# Reading an antibody interface, swap by swap

The starting design is an antibody Fv that sits against a largely helical, acidic surface of its target, a DUF3783 domain-containing protein from Spirochaetaceae.

Target sequence: MSESQKHLDNKVVILNGFSNEEIVKIMGEVKKLFDNPKELIFAKTTERSVQMKLTDLIEDISADHAYLQANPPNINKKSE

Starting design: VH: EVQLVESGGGLVQPGGSLRLSCAASGLTISANSMRWVRQAPGKGLEWVSLIYRSGSTSYADSVKGRFIISRHNSKNILYLQMNSLRAEDTAVYFCARSISRLFLDVWGQGTAVTVSA VL: DIQLTQSPSFLSASVGDRVTITCRASQGIGIALAWYQQKPGRAPKLLIYAASYRPSGVPSRFSGSGSGTVFTLTISSLQPEDFATYYCQQSDYHYMTFGQGTKLEIK

Structure prediction before any mutation:
């Protein structure tokens, strides 16, 4: 399996048209449904992202996630 | 070792064309999002173009319709075809690997393009 | 489009000084900001990604902070090899913009 194809196995949730308050509620409830909620990738649509091919959008947000999982942020986002 | 090496720069008259090449070793061009970034003499960095792993392309407004990013997967080369060149296209052109939208982690050393009469 | 404005454009400092460079985004970009160092005649080198994270091989005197619209790069104890131009960068998916640069000269 190529490194590029690993991103297509991620659990991606794309949100359009929600307020920031609503997104926080949705993320909170969806995370409760999973044993490992850090596997979930949430992305709010933007004017640019809605113009993208879905595969390219998923590539971008999944590559961010994969990189940060392999090189975790060092402080307040994750105990390290 | 991962390396990107640009070539094909030179002196060209306005309205002319050049094709830049970026040869890669230690990484596979088609398995990465790749970008061209340029820097005019004494100026800052400006994004020019992107090709995704899927082959989808995007361009800065300043070059759209004149420049074409492409790749040759078996040769492992990234290209930038530059047409209808203008004086403001004068710059050093870098190819770079995009880790996604976070950053550019591997850069070539650049190839210089001068557009003048 | 998102514009990045760096301040100062030019900075002169002595070895050992603490130096701070600021990047302001024209609209909120979360933590999606990177910093690069570029020495004359050379390609840019990544220093900081995601506003505050330092890749391996980058000296610990370099640090980044900020979120939203205001970001800083700090060099805690300036070294002679830190003479360079520094750029901030953001991406809105495929679109990428850079700050205008900050040239750092060592006294």
């Amino acid at each position: 399996m190529s490194e590029s194809q690993k991103h297509l196995d991620n659990k991606v949730v794309i949100l359009n048209g929600f307020s920031n308050e609503e997104i926080v509620k949705i993320m909170g409830e969806v995370k409760k449904l999973f044993d490992n909620p850090k596997e979930l990738i949430f992305a709010k649509t933007t004017e640019r992202s809605v113009q993208m091919k879905l595969t390219d959008l998923i590539e971008d947000i999944s590559a961010d996630h994969a990189y940060l999982q392999a090189n975790p942020p060092n402080i307040n986002k994750k105990s390290e | 070792e991962v390396q990107l090496v640009e070539s094909g720069g030179g002196l060209v008259q306005p309205g002319g064309s050049l094709r830049l090449s970026c040869a890669a070793s230690g990484l596979t061009i088609s398995a990465n999002s790749m970008r061209w970034v340029r820097q005019a003499p004494g100026k800052g960095l400006e994004w020019v173009s992107l090709i995704y792993r899927s082959g989808s392309t995007s361009y800065a407004d300043s070059v759209k319709g004149r420049f074409i990013i492409s790749r040759h997967n078996s040769k492992n080369i990234l290209y930038l075809q530059m047409n209808s060149l203008r004086a403001e296209d004068t710059a050093v052109y870098f190819c770079a690997r995009s880790i996604s939208r976070l950053f550019l982690d591997v850069w070539g050393q650049g190839t210089a393009v001068t557009v003048s009469a | 489009d998102i514009q990045l404005t760096q301040s100062p454009s030019f900075l002169s400092a002595s070895v050992g000084d603490r130096v701070t460079i600021t990047c302001r985004a024209s609209q909120g970009i979360g933590i999606a900001l990177a910093w690069y160092q570029q020495k004359p005649g050379r390609a840019p080198k990544l220093l900081i990604y995601a506003a505050s994270y330092r890749p391996s091989g980058v000296p610990s005197r370099f640090s980044g902070s900020g979120s939203g619209t205001v970001f800083t790069l700090t060099i805690s104890s300036l070294q002679p090899e830190d003479f360079a131009t520094y750029y901030c960068q953001q991406s809105d998916y495929h679109y990428m913009t850079f700050g205008q640069g900050t040239k750092l000269e060592i006294k």

Numbering runs sequentially along each chain, and antibody residues are marked heavy or light. Heavy Tyr52, Ser54 and Ser56 hydrogen-bond to target Asp56 or Asp60, while heavy Arg53 and Arg101 form salt bridges with target Glu59 and Asp64, respectively. Heavy Ile99, heavy Phe103 and light Tyr49 gather around target Tyr67. Light Asp92 pairs with target Arg48, and light Tyr93 covers a patch that includes target Met52 and Leu57.

All structures here are modeled, so every effect on binding is a prediction, not a measurement. Each design is built from and compared with the reference, the best design so far.

## 1. Heavy Arg101 and light Tyr93

Problem: What happens with tyrosine in place of heavy Arg101 and aspartate in place of light Tyr93?

Solution: The design ranks lower and is set aside. In the reference, the CDR-H3 arginine pairs with target Asp64, and the CDR-L3 tyrosine covers nonpolar target Met52, Leu57 and Ile61. The variant cannot be placed reliably, and either loss could be responsible.

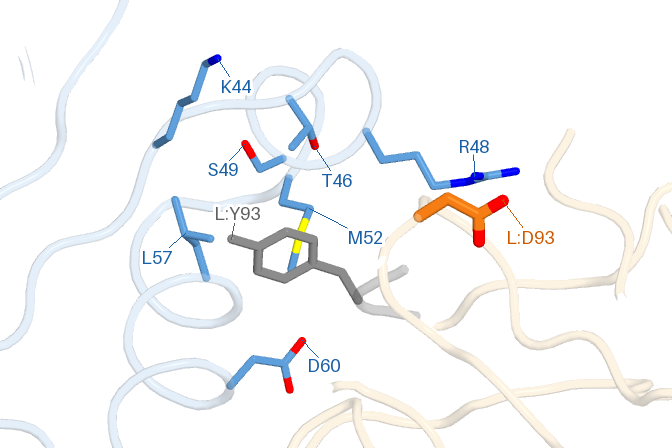
Aspartate in place of light Tyr93 is overlaid on the earlier pose near target Met52, Leu57 and Asp60, with the old side chain gray, the new one orange and target residues blue. The close-ups each come from a single predicted structure, whose polar contacts are dashed; the text goes by what most predictions agree on, which may be fewer bonds.

## 2. Heavy Ser100 and light Tyr95

Problem: How does arginine in place of heavy Ser100 fare alongside tryptophan in place of light Tyr95?

Solution: The pair is predicted to weaken binding, so the reference stands. The CDR-H3 serine hydrogen-bonds to target Asp64, and the CDR-L3 tyrosine rests against target Arg48. Larger replacements may crowd these sites, but no dependable pose emerges to confirm it.

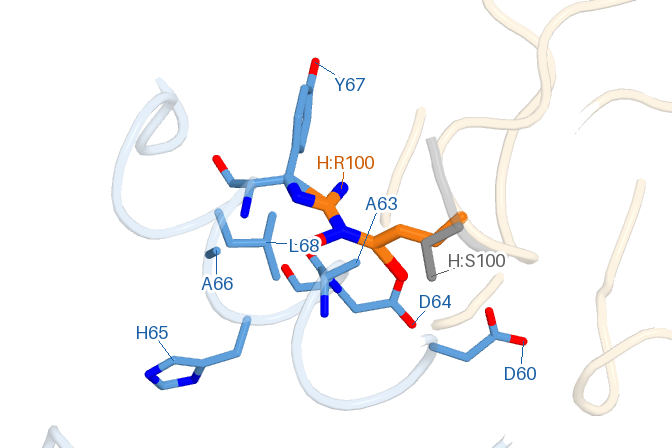
Arginine in place of heavy Ser100 appears with target Ala63, Asp64 and Tyr67.

## 3. Heavy Leu102 and light Ala32

Problem: What comes of phenylalanine in place of heavy Leu102 and isoleucine in place of light Ala32?

Solution: This design ranks higher and becomes the reference. Where the CDR-H3 leucine only grazes target Asp64, phenylalanine lies against both Asp64 and Leu68. Heavy Ser100 trades its hydrogen bond to target Asp64 for packing. Light position 32, in CDR-L1, makes no lasting target contact either way, so the broad ring is the likelier cause, although the swaps are not separated.

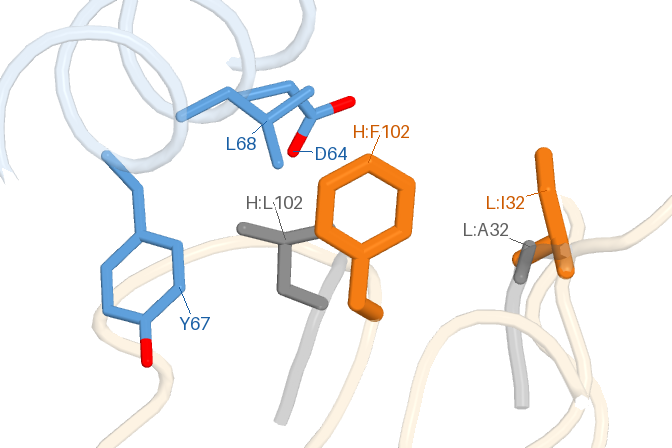
Phenylalanine in place of heavy Leu102 and isoleucine in place of light Ala32 appear with target Asp64, Tyr67 and Leu68.

## 4. Heavy Phe102

Problem: What does asparagine in place of heavy Phe102 do?

Solution: It ranks lower, and phenylalanine stays. The variant's placement is uncertain, but a small polar amide is probably a poor substitute for a ring lying against target Asp64 and Leu68.

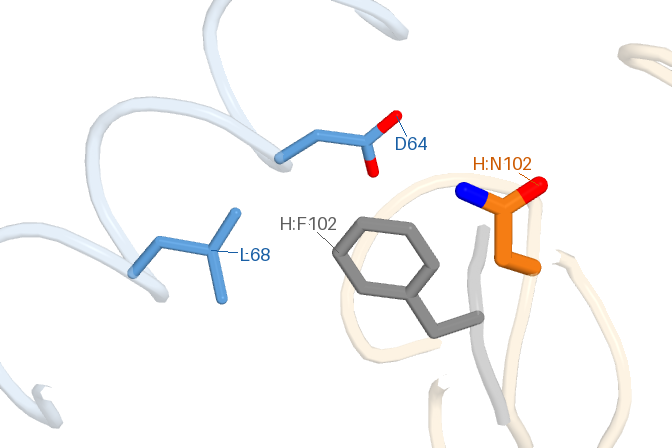
Asparagine in place of heavy Phe102 is overlaid on the earlier pose beside target Asp64 and Leu68.

## 5. Heavy Arg53 and light Tyr53

Problem: What follows from isoleucine in place of heavy Arg53 and arginine in place of light Tyr53?

Solution: Together they are predicted to strengthen binding, and both carry forward. In CDR-H2, isoleucine gives up the salt bridge to target Glu59 but keeps the packing and backbone hydrogen bond, and also reaches target Ser4. Target Glu59 gains a backbone hydrogen bond from heavy Ser54 and loses its bond to heavy Ser33. In CDR-L2, arginine meets target Pro73 as tyrosine does. The added contacts may outweigh the lost ones, but neither swap can take sole credit.

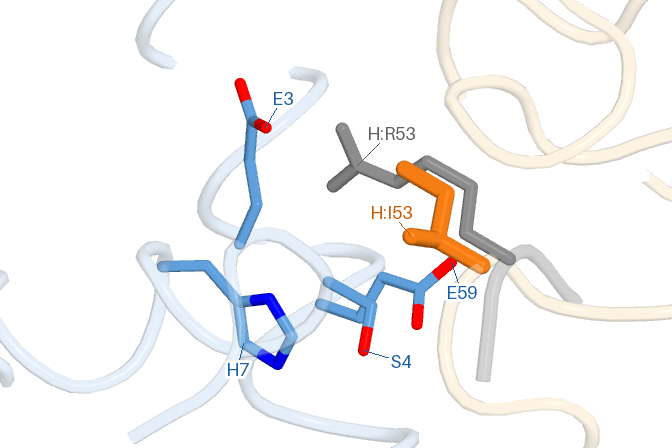
Isoleucine in place of heavy Arg53 is shown with target Ser4, His7 and Glu59.

## 6. Light Asp92

Problem: How does tryptophan in place of light Asp92 compare?

Solution: It ranks far lower and is dropped. The CDR-L3 aspartate holds target Arg48 through a salt bridge, a backbone hydrogen bond and packing. Tryptophan removes the charge and adds bulk, which may be why no convincing pose is found.

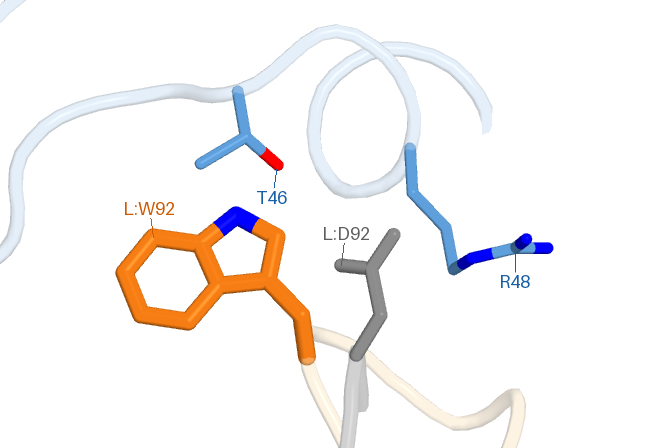
Tryptophan in place of light Asp92 is overlaid on the earlier pose near target Thr46 and Arg48.

## 7. Heavy Arg101 and Phe102

Problem: What about aspartate in place of heavy Arg101 with isoleucine in place of heavy Phe102?

Solution: The swaps are predicted to weaken binding greatly, and neither is kept. The pose is unresolved, but aspartate would put a negative charge beside target Asp60 and Asp64, where arginine complements them. Losing the ring against target Leu68 may add to the cost.

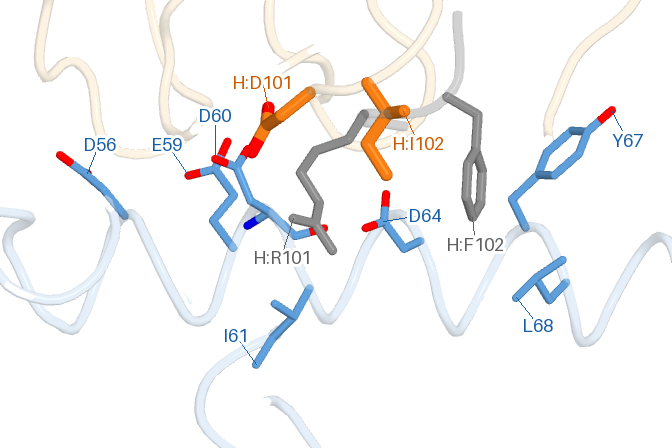
Aspartate in place of heavy Arg101 and isoleucine in place of heavy Phe102 are overlaid on the earlier pose near target Asp60, Asp64 and Leu68.

## 8. Light Tyr95

Problem: What is the effect of arginine in place of light Tyr95?

Solution: The design ranks higher and takes over as the reference. Like tyrosine, the arginine lies against target Arg48, but it brings two positive charges close, and light Asp92 loses its backbone hydrogen bond to that residue. Arginines can stack, yet these contacts do not explain the gain.

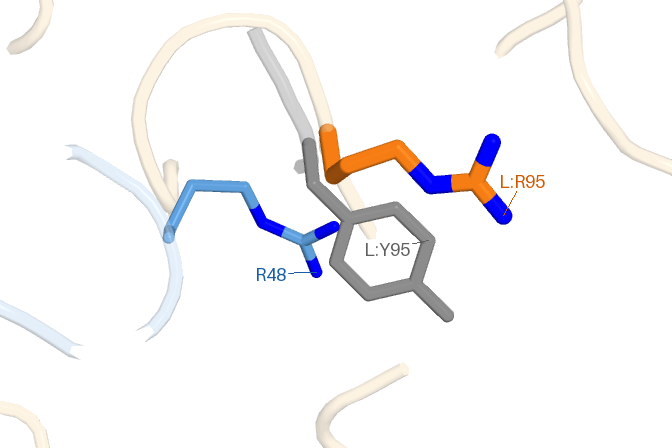
Arginine in place of light Tyr95 is drawn beside target Arg48.

## 9. Heavy Ile99 and light His94

Problem: How do phenylalanine in place of heavy Ile99 and aspartate in place of light His94 fare?

Solution: They rank lower, leaving the reference unchanged. Either CDR-H3 side chain contacts target Tyr67. In CDR-L3, aspartate exchanges histidine's packing against target Arg48 and Met52 for a salt bridge to Arg48, while light Asp1 and Asp92 lose theirs. The new acid may simply compete for an arginine that already has partners, though its effect is not isolated.

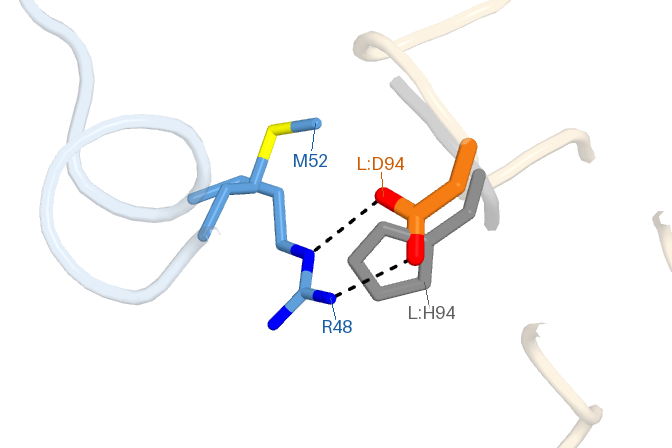
Aspartate in place of light His94 appears with target Arg48 and Met52.

## 10. Heavy Phe103

Problem: What happens with alanine in place of heavy Phe103?

Solution: This swap is predicted to strengthen binding and joins the reference. Alanine keeps little of the ring's contact with target Tyr67, but heavy Ser100 now settles against target Ala63 and Tyr67, and heavy Ile53 reaches target His7. Trimming CDR-H3 may let the antibody seat better, despite losing the heavy Ser54 backbone bond to target Glu59 and the light Asp1 salt bridge to target Arg48.

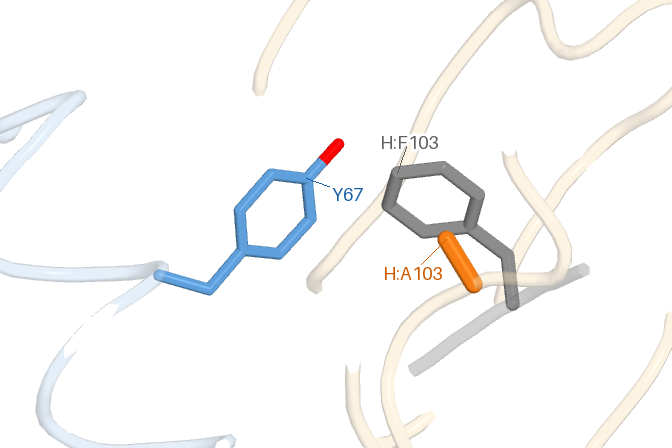
Alanine in place of heavy Phe103 is shown with target Tyr67.

## 11. Heavy Ile99

Problem: Where does arginine in place of heavy Ile99 leave the design?

Solution: It ranks lower, so isoleucine remains. Isoleucine leans on target Tyr67, whereas arginine only brushes target Ala63. Heavy Ile53 and Ser100 also lose packing against target His7 and Asp64, respectively. A gained contact between light Tyr93 and target Ile61 apparently does not compensate.

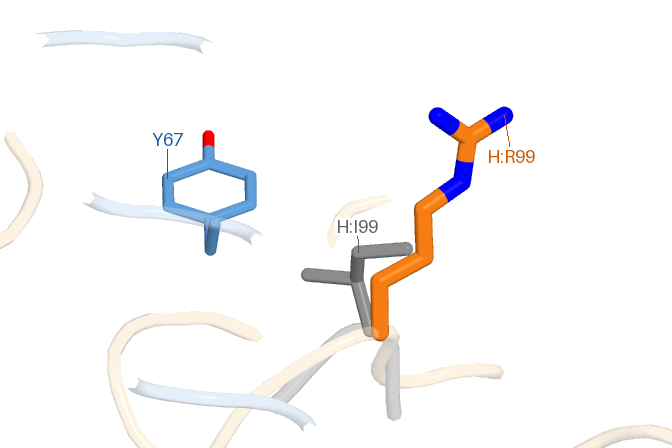
Arginine in place of heavy Ile99 is drawn with target Tyr67.

## 12. Heavy Ala31

Problem: What does serine in place of heavy Ala31 do?

Solution: Predicted binding is about the same, and the reference stands. The CDR-H1 alanine rests against target Ser4, which serine hardly reaches, suggesting that this contact matters little.

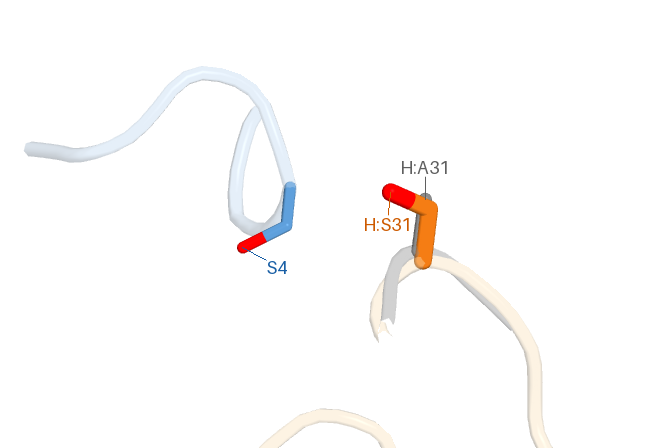
Serine in place of heavy Ala31 appears with target Ser4.

## 13. Light Tyr49

Problem: How does aspartate in place of light Tyr49 compare?

Solution: It ranks about level and is not adopted. This framework tyrosine contacts target Tyr67 and Asn71; aspartate keeps the Tyr67 contact and adds a hydrogen bond there. Light Arg53 shifts from target Leu68 to Asn71, and heavy Ile53 leaves target His7. Gains and losses seem to cancel.

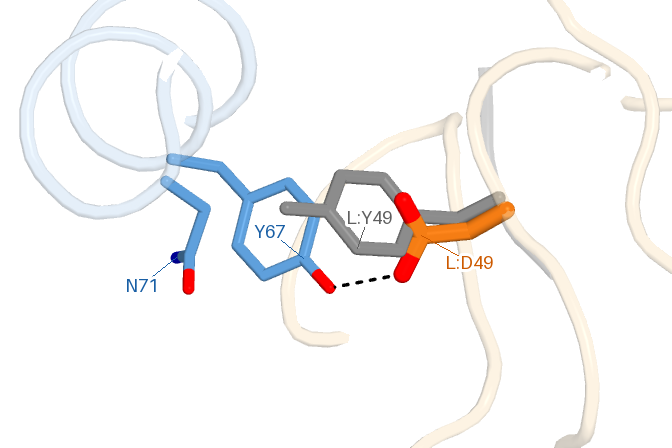
Aspartate in place of light Tyr49 is shown with target Tyr67 and Asn71.

## 14. Heavy Phe102

Problem: What comes of arginine in place of heavy Phe102?

Solution: The design ranks far lower and is discarded. Arginine forms a salt bridge with target Asp64, and light Asp1 regains one with target Arg48, but the ring's packing against target Asp64, Tyr67 and Leu68 disappears. As with asparagine in design 4, the position appears to need nonpolar surface more than a polar partner.

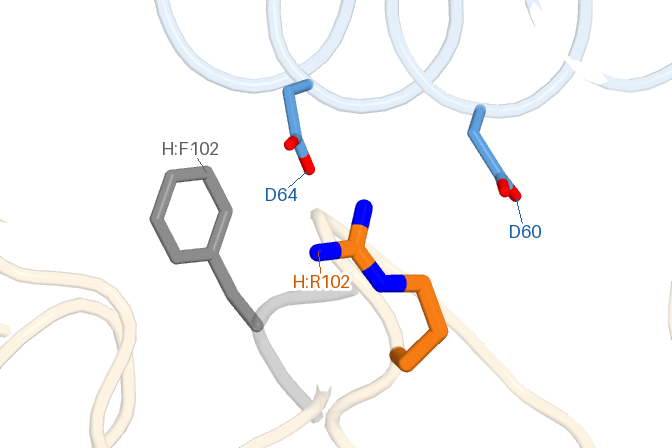
Arginine in place of heavy Phe102 appears near target Asp60 and Asp64, with the old binder overlaid on the new pose.

## 15. Light Pro55

Problem: What follows from histidine in place of light Pro55?

Solution: The ranking is essentially unchanged, so proline stays. This CDR-L2 proline has no lasting target contact, and histidine only skims target Tyr67. Heavy Ser100 recovers a hydrogen bond to target Asp64, to no evident advantage.

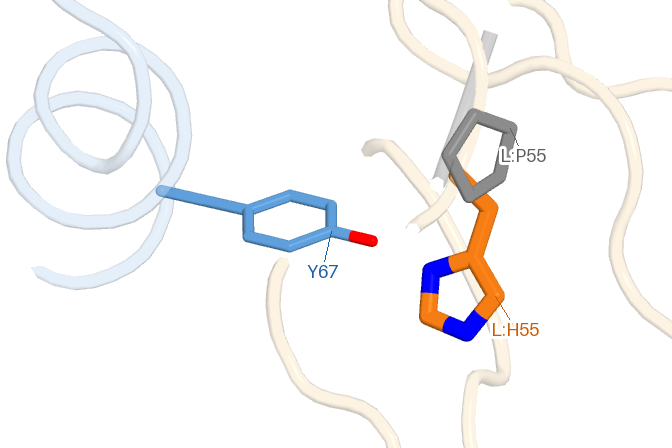
Histidine in place of light Pro55 is drawn with target Tyr67.

## 16. Heavy Ile99 and light Pro55

Problem: What if arginine in place of heavy Ile99 is combined with histidine in place of light Pro55?

Solution: The pair ranks about even with the reference, which is retained. Unlike in design 11, arginine preserves isoleucine's contact with target Tyr67, and heavy Ser100 gains a hydrogen bond to target Asp64. Histidine, neutral alone, seems to offset arginine's cost, perhaps by altering the fit around target Tyr67.

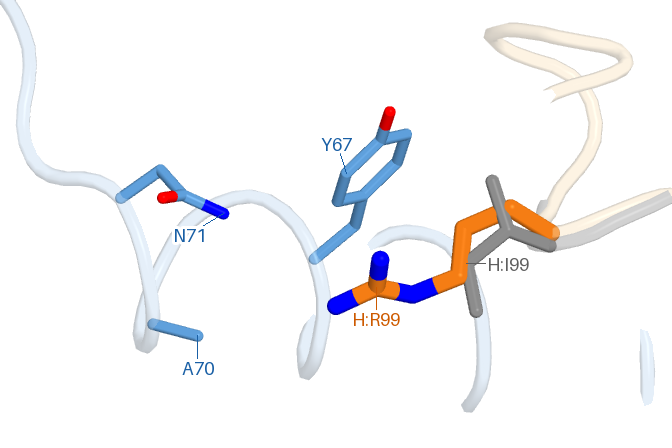
Arginine in place of heavy Ile99 appears with target Tyr67, Ala70 and Asn71.

## 17. Heavy Ser56

Problem: What is the effect of glycine in place of heavy Ser56?

Solution: It is predicted to weaken binding sharply, and serine is kept. Glycine lacks the hydroxyl that bonds to target Asp56 and may also loosen CDR-H2. Some contacts form elsewhere, but heavy Ile53 leaves target His7, heavy Ser100 leaves target Tyr67, and light Arg53 loses its bond to the backbone of target Leu68. The small serine may help position the wider interface.

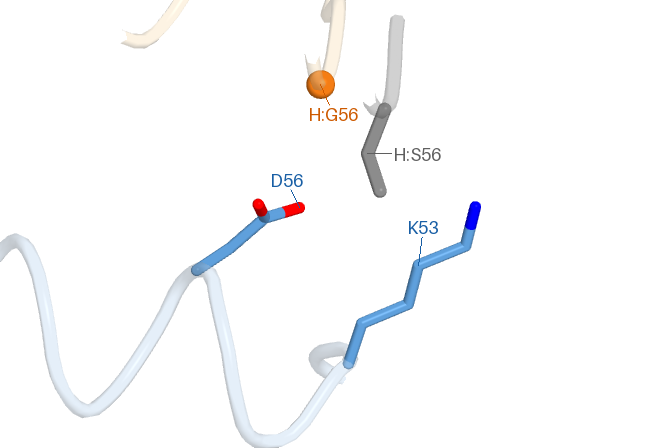
Glycine in place of heavy Ser56 is shown with target Lys53 and Asp56.

## The resulting antibody

Design 10 is the best overall and ranks far higher than the start. It carries heavy Ile53, Phe102 and Ala103, with light Ile32, Arg53 and Arg95, and its interface is modeled with confidence.

Final design: VH: EVQLVESGGGLVQPGGSLRLSCAASGLTISANSMRWVRQAPGKGLEWVSLIYISGSTSYADSVKGRFIISRHNSKNILYLQMNSLRAEDTAVYFCARSISRFALDVWGQGTAVTVSA VL: DIQLTQSPSFLSASVGDRVTITCRASQGIGIILAWYQQKPGRAPKLLIYAASRRPSGVPSRFSGSGSGTVFTLTISSLQPEDFATYYCQQSDYHRMTFGQGTKLEIK

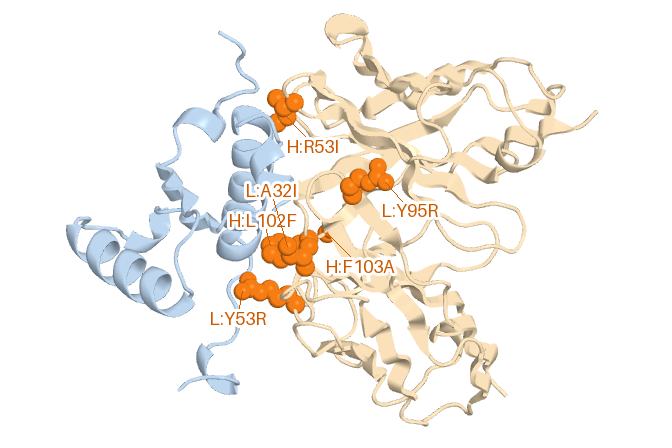
The whole final complex shows the target in pale blue, the binder in pale orange and the side chains that differ from the start as orange spheres.

## What this target wants from a binder

Along the target's acidic helix, the predictions favor hydrogen-bond donors and a well-placed positive charge: the hydroxyls of heavy Ser54 and Ser56 for target Asp56, heavy Tyr52 for target Asp60, and heavy Arg101 for target Asp64. Not every acid needs a salt bridge, since target Glu59 accepts packing and a backbone bond from heavy Ile53.

Around target Tyr67 and Leu68, they favor nonpolar packing, with an aromatic ring at heavy 102, isoleucine at heavy 99 and a small side chain at heavy 103. Near target Arg48, the preferred set is an acid at light 92 and arginine at light 95, with light Tyr93 covering target Met52 and Leu57.

The predictions argue against removing the hydroxyl at heavy 56, putting a bulky neutral residue at light 92, or making heavy 102 polar. Paired swaps also caution, less directly, against replacing heavy Arg101 or adding an acid at light 94. On this surface, they favor keeping good packing over trading it for another salt bridge.